# Shaping a minibinder against ribosomal protein uL24

An arginine on a loop of uL24, a protein of the bacterial large ribosomal subunit, offers a binder two kinds of chemistry: a positively charged tip and a nonpolar stem. Around it lie other basic residues and strands bearing leucines and isoleucines.

Target sequence: MLGFSLNVKKNDQVAVITGKDKGKQGKVLRILRAKGKVIIEGVNQKKKHSRPTGKNPQGGIIEIDAPIHISNVMVICPNCSKLTRIGKKFLGNGKKVRICKKCQEVIEK

Starting binder sequence: DRAERLGRRGGIPYKHIPALRELVDEGYDEAELAVFIRVARRNPHSSPMEVMELADDALIRHQERERERRRRQQ

Predicted complex (target, then binder):
């Protein structure tokens, strides 16, 4: 196993449940499996001075979405719209799918 | 099989193919898989976990570049 077993996937809608960004919601942009972290749109934003490049020779202050630990988020189920833990289920064809533990519906993606 | 084709095309050591397969199964997109492949190729003697740690670092920088590109196009 290459680090943490993450039940969160890219493009999931999640909410931050603890820490300085508690209460914020956003879409998962990246998964960092070895670190056990995710990058969420609009969450844990930091300002960084961008280096000049050939395409942006002046640079400037940019806003980045910094990684946060997966333990600080919960998935918002697309079916029942509630914060939920994610279960896993094997279909009859051997395919593994995620399920919402609150409404028991399959979370596709 | 997809992971084997991608790894062979990318020139990575066979020991990294099972790791690449896990990423494919987890739904990593083509750009993310390419980052892992590049890191694995550059670090042929590193363990799969060490390569994944380096790939995470590279994915952070990749995300920062993608955000900067979208900002400039606005």
């Amino acid at each position: 196993m290459l680090g943490f077993s993450l039940n969160v996937k890219k493009n999931d809608q999640v909410a931050v449940i603890t820490g300085k960004d508690k209460g914020k919601q956003g879409k998962v942009l990246r998964i960092l499996r070895a670190k056990g972290k995710v990058i969420i749109e609009g969450v844990n934003q930091k300002k960084k001075h961008s280096r000049p490049t050939g395409k942006n020779p002046q640079g400037g202050i940019i806003e980045i979405d910094a990684p946060i630990h997966i333990s600080n988020v919960m998935v918002i189920c697309p079916n029942c719209s509630k914060l939920t833990r994610i279960g896993k289920k094997f279909l009859g064809n051997g395919k593994k799918v995620r399920i919402c533990k609150k409404c028991q519906e399959v979370i596709e993606k | 099989d997809r992971a084997e084709r991608l790894g062979r095309r990318g020139g990575i050591p066979y020991k990294h193919i099972p790791a690449l397969r896990e990423l494919v199964d987890e739904g990593y997109d083509e750009a993310e898989l390419a980052v892992f492949i590049r890191v694995a190729r550059r670090n042929p003697h590193s363990s799969p976990m060490e390569v994944m740690e380096l790939a995470d670092d590279a994915l952070i920088r990749h995300q920062e570049r993608e955000r900067e590109r979208r900002r400039r196009q606005q």

That arginine, target R33, faced E22 and E26 on helix 2 of the 74-residue starting binder. The following loop and helix 3 met target K10, R30 and I31, while helix 4 ran past target L32 to K35 and on toward I62 and I64. Every structure and outcome here is a computed picture of the interface, and none was measured in an experiment. Each variant was compared with the running best, initially the starting design.

## 1. A19Y and M52I

Together, A19Y and M52I gave a large predicted loss. Binder A19 in helix 2 and M52 in helix 4 had both rested against target L2, with M52 also touching A34. The variant could not be placed reliably. A bulky ring or a β-branched side chain may have fitted poorly, but their effects could not be separated.

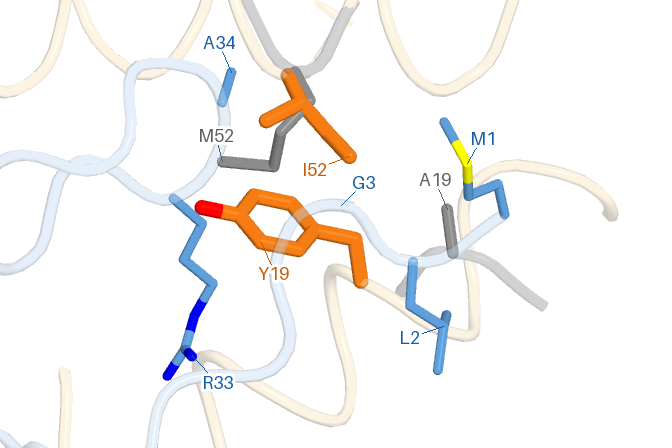
A19Y and M52I near target L2 and A34, with old side chains in gray, new ones in orange and target residues in blue. In every panel, a dashed line is a polar contact in that particular model; the text follows the consensus of the predictions, so the two can differ.

## 2. A19I and D56W

Predicted affinity fell sharply with A19I and D56W. Binder A19 had touched target L2, while D56 in helix 4 had hydrogen-bonded to the backbone of target R33, A34 and K35. No dependable pose emerged. Tryptophan cannot accept hydrogen bonds as a carboxylate does, which is a plausible cause, although A19I may have contributed.

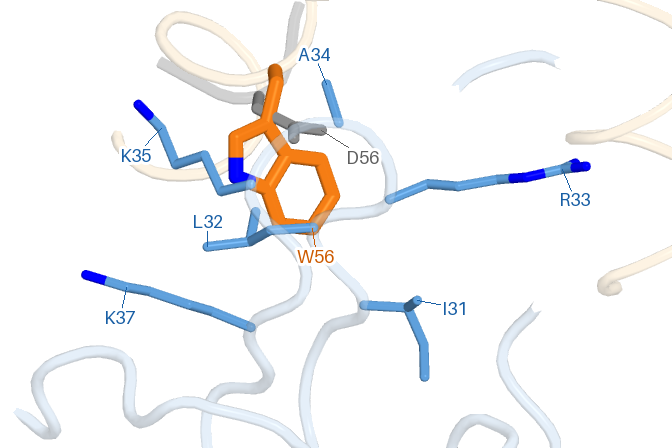
D56W, overlaid on the earlier design's pose, beside target L32, R33, A34 and K35.

## 3. Y28F

Y28F was predicted to strengthen binding and became the running best. In the binder loop after helix 2, tyrosine had hydrogen-bonded to the backbone of target I31. Phenylalanine, lacking the hydroxyl, lay against I31 instead, suggesting that a nonpolar contact suited this spot. Farther away, binder E68 gained contact with target I62.

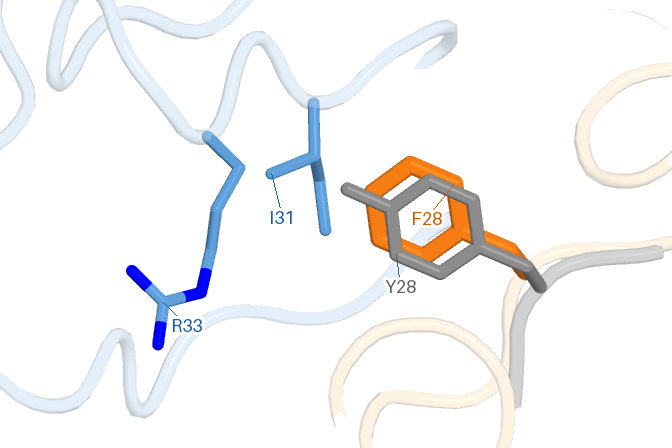
Y28F with target I31 and R33.

## 4. E26M

E26M was computed to be strongly unfavorable. The helix 2 glutamate had leaned on target R33 and formed a salt bridge with it, and the methionine variant had no convincing placement. Methionine removed the charge and may have offered no well-fitting contact in return.

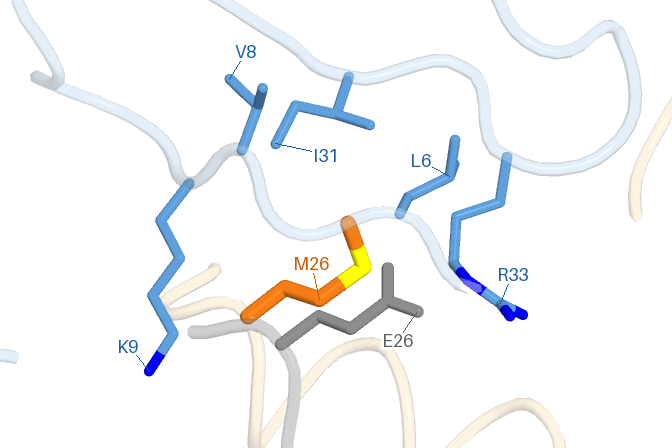
E26M among target L6, V8, I31 and R33.

## 5. D56H

D56H was expected to reduce affinity greatly. The binder's aspartate had nestled against target L32, A34 and K35 while bonding to the loop backbone. With histidine, the binding arrangement became uncertain. A larger, mostly neutral ring probably could not stand in for a compact carboxylate facing backbone amides.

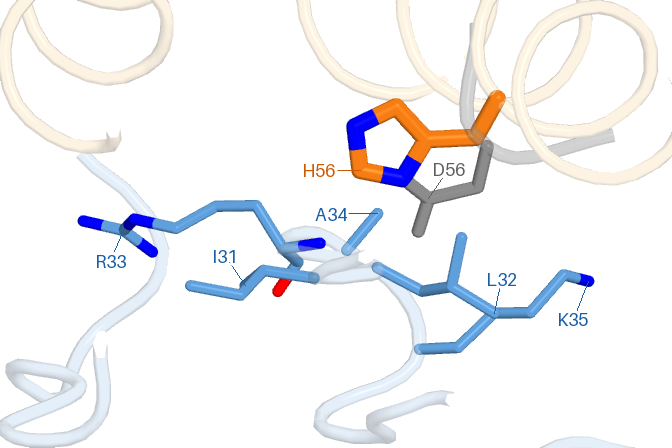
D56H, superimposed on the earlier design's pose, with target residues I31 through K35.

## 6. D29E

D29E left predicted affinity about level and was not kept. The binder's loop aspartate had formed salt bridges with target K10 and R30, whereas the longer glutamate paired only with K10. Binder M49 also shifted from target L2 to G3 and A34. Either acid seemed adequate beside the lysine.

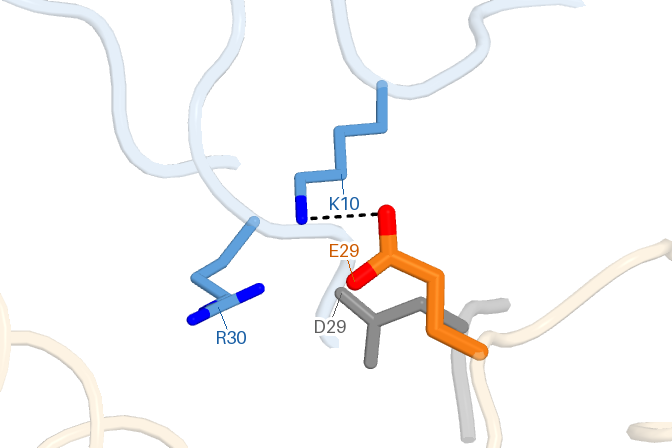
D29E alongside target K10 and R30.

## 7. R67M and R71Y

The pair R67M and R71Y brought a predicted gain, and both were carried forward. On helix 4, binder R67 had touched target I64, hydrogen-bonded to the E63 backbone and formed a salt bridge with D65. Methionine kept only the I64 contact. Binder R71 had merely grazed target Q58 and I62, whereas tyrosine settled against I62.

Elsewhere, binder E68 gained a salt bridge with target K48, and binder Q63 lost contact with target L29. The target's isoleucines may have preferred uncharged, more hydrophobic partners, but neither replacement was tested alone.

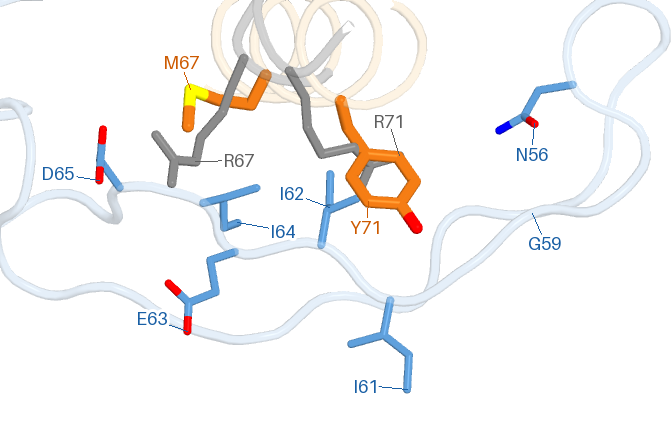
R67M and R71Y facing target I62, E63, I64 and D65.

## 8. Q63H

Predicted affinity rose with Q63H, which joined the running best. The helix 4 glutamine had touched target R30 and I39 and hydrogen-bonded to R30. Histidine preserved these interactions and also reached target D65, forming a hydrogen bond there. Its ring can both donate and accept hydrogen bonds, which may have suited a position between an arginine and an aspartate.

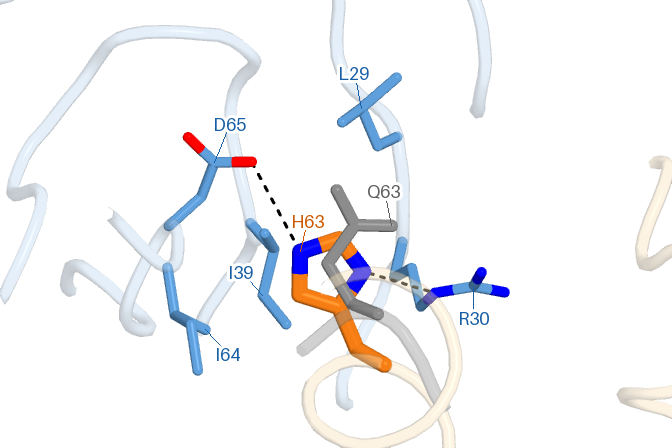
Q63H amid target L29, R30, I39 and D65.

## 9. E22D

E22D made no appreciable difference to predicted binding, so glutamate stayed. Both acids at this helix 2 position lay against target R33 and formed a salt bridge with it. The flexible arginine could apparently accommodate the shorter side chain.

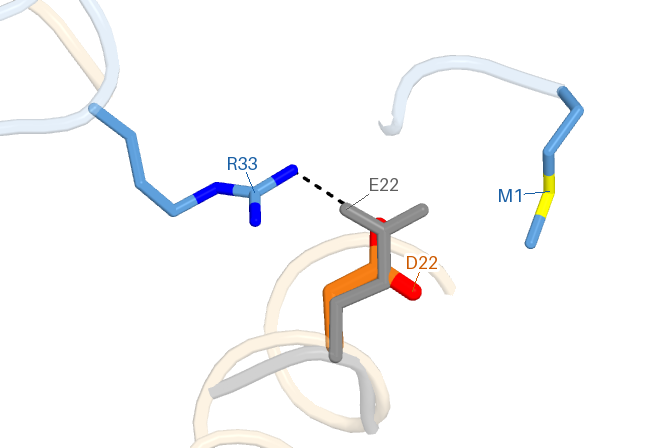
E22D next to target M1 and R33.

## 10. D56S

D56S was predicted to weaken binding severely. Serine still touched target L32 and K35, but of the aspartate's backbone hydrogen bonds it retained only that to A34. Binder E22 also lost its packing against target R33, and new contacts from binder P48 and M49 to target L2 and G3 did not compensate. A small hydroxyl seemed unable to hold the loop as the carboxylate had.

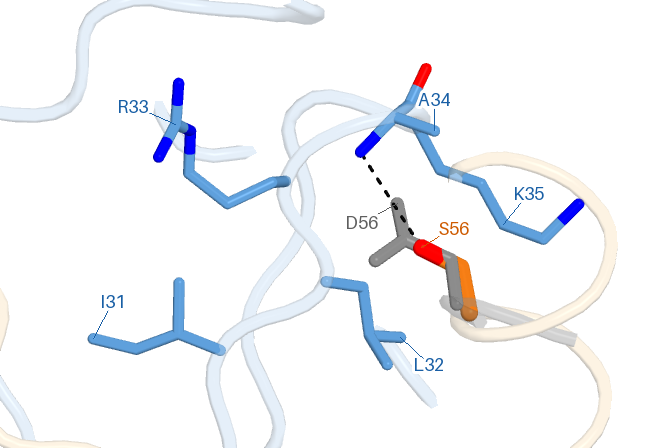
D56S at target L32, R33, A34 and K35.

## 11. G27I and Y71L

Combining G27I with Y71L produced a steep predicted loss. The binder's loop glycine had only brushed target K10. Isoleucine pressed against target R33, while binder E22 and E26 lost their packing there and E22 lost its salt bridge. Binder A19 and E22 made new contacts near the target's amino terminus.

At binder position 71, leucine still met target I62 but lacked tyrosine's hydrogen bond to the G59 backbone. Disruption around R33, the missing bond or both could have been responsible.

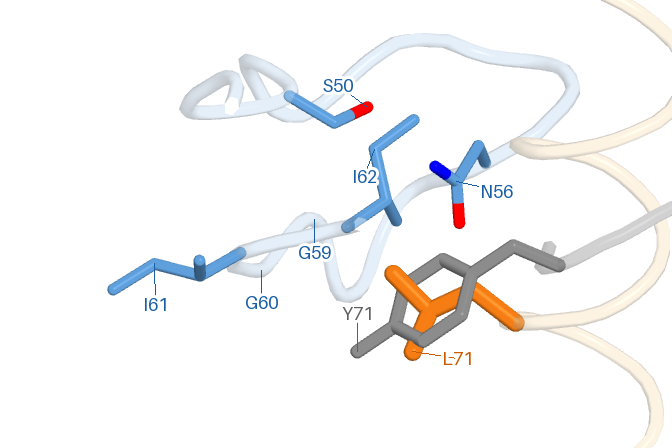
Y71L near target S50, G59 and I62.

## 12. H62D and E64P

H62D with E64P was computed to be highly unfavorable. Binder H62 had scarcely reached target R30, and aspartate found no consistent partner. Proline at binder position 64 kept the contact with target I64. Binder H63 lost its hydrogen bond to target R30, although binder M49, M52 and L59 gained contacts. Proline lacks the amide hydrogen that a helix uses and may have distorted helix 4, but its effect was not isolated.

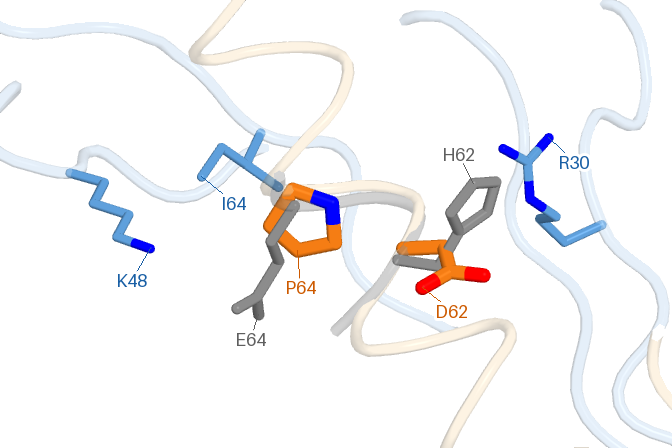
H62D and E64P with target R30, K48 and I64.

## 13. E32N

E32N was expected to reduce affinity. The helix 3 glutamate had formed salt bridges with target K10 and R30, while the shorter, neutral asparagine only skimmed R30. Binder H63 also lost its hold on R30, and binder E26 its packing against target R33. The acid may have both offset positive charge and positioned R30 for the histidine.

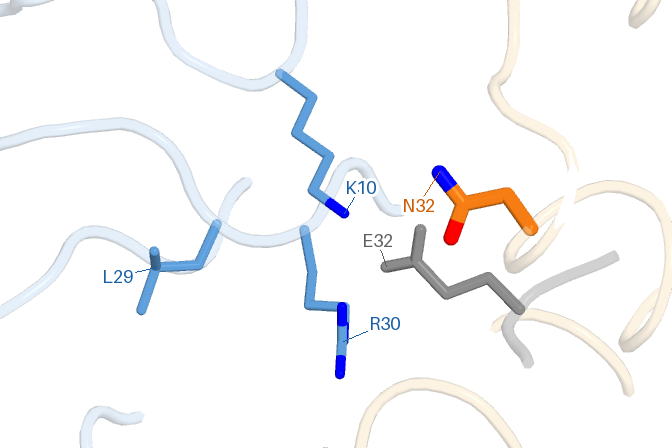
E32N beside target K10, L29 and R30.

## 14. D56P and E68D

A large predicted loss followed D56P and E68D, both in helix 4. Binder D56 had held the target's loop backbone, and E68 had touched target K48 and I62, forming a salt bridge with the lysine. The variant gave no trustworthy pose from which to read new contacts. Losing the carboxylate at position 56 and straining the helix were likely causes, though E68D could have added to the loss.

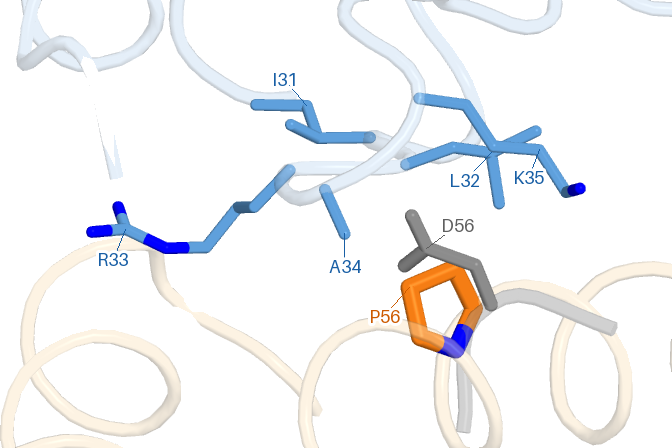
D56P, laid over the earlier design's pose, near target L32, R33, A34 and K35.

## 15. E26L and E68I

E26L and E68I together were computed to be favorable, and both entered the running best. At binder position 26, leucine gave up the salt bridge with target R33, tucked against L6 and I31, and made a backbone-to-backbone hydrogen bond with K10. At binder position 68, isoleucine lost the salt bridge with target K48 but still touched K48 and I62. Binder M49 gained contact with target L2.

Nonpolar packing may have repaid the lost charge pairs. Since E26M had fared badly in an earlier background, hydrophobicity at position 26 was not a sufficient explanation. Leucine's shape, E68I or the intervening replacements could have made the difference.

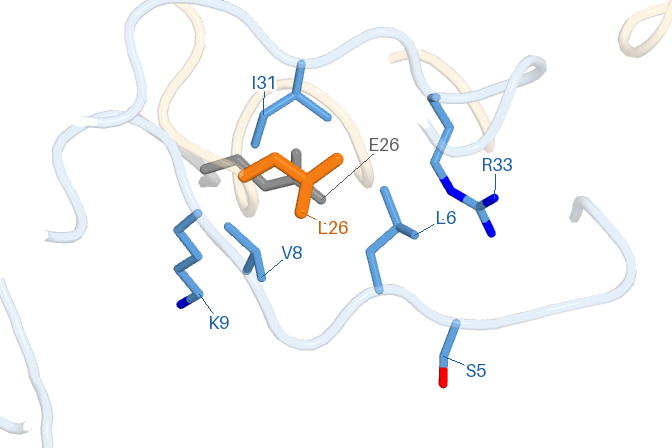
E26L among target L6, V8, I31 and R33.

## 16. E22Q

Predicted affinity was essentially unchanged by E22Q, which was not retained. The binder's glutamate had touched target M1 and R33 and formed a salt bridge with R33. Glutamine hydrogen-bonded to that arginine instead, suggesting that a neutral polar partner could serve here.

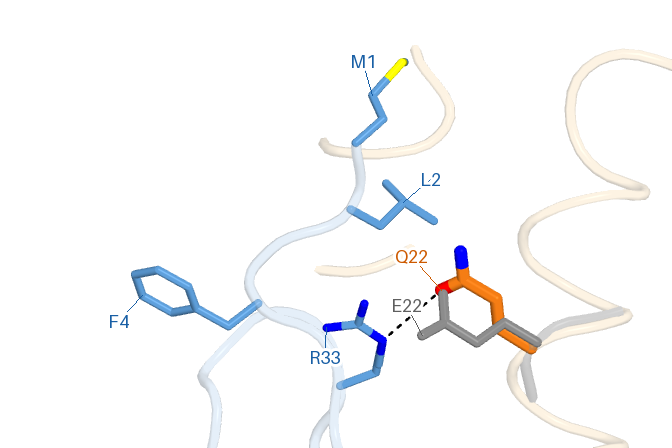
E22Q with target M1, L2, F4 and R33.

## The final design

The best design overall was variant 15, carrying E26L, Y28F, Q63H, R67M, E68I and R71Y. It showed a large predicted gain over the start, and its interface was modelled with confidence.

Final binder sequence: DRAERLGRRGGIPYKHIPALRELVDLGFDEAELAVFIRVARRNPHSSPMEVMELADDALIRHHEREMIRRYRQQ

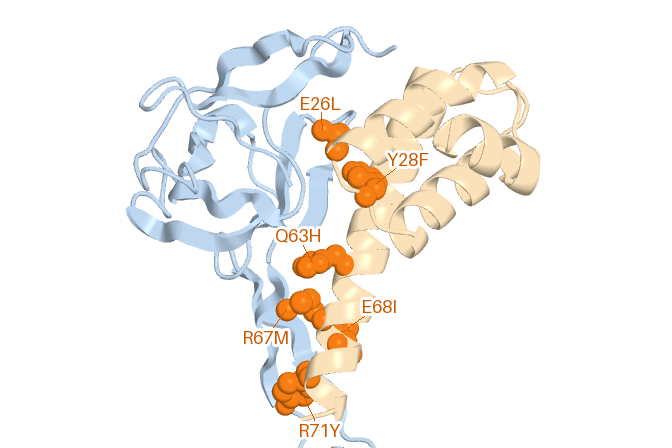
The whole final complex, with the target in pale blue, the binder in pale orange and side chains that differ from the start as orange spheres.

## What this target wants from a binder

The predictions most clearly favored aspartate at binder position 56, bonded to the backbone of target R33, A34 and K35. They also favored glutamate at position 32, paired with target K10 and R30, and histidine at 63, linking target R30 and D65. Other polar positions were more tolerant: binder position 29 accepted either acid, and 22 accepted either acid or glutamine.

On both sides of this polar center, the favored designs used hydrophobic packing. Binder F28 met target I31, binder L26 met target L6 and I31, and binder M67, I68 and Y71 covered target I62 and I64, with the tyrosine also bonding to the G59 backbone. Of these replacements, only Y28F was tested alone.

The predictions argued against replacing binder D56, putting asparagine at 32 or putting methionine at 26. On the less specific evidence of paired replacements, they also disfavored larger side chains at 19, isoleucine at 27 together with leucine at 71, and proline within helix 4.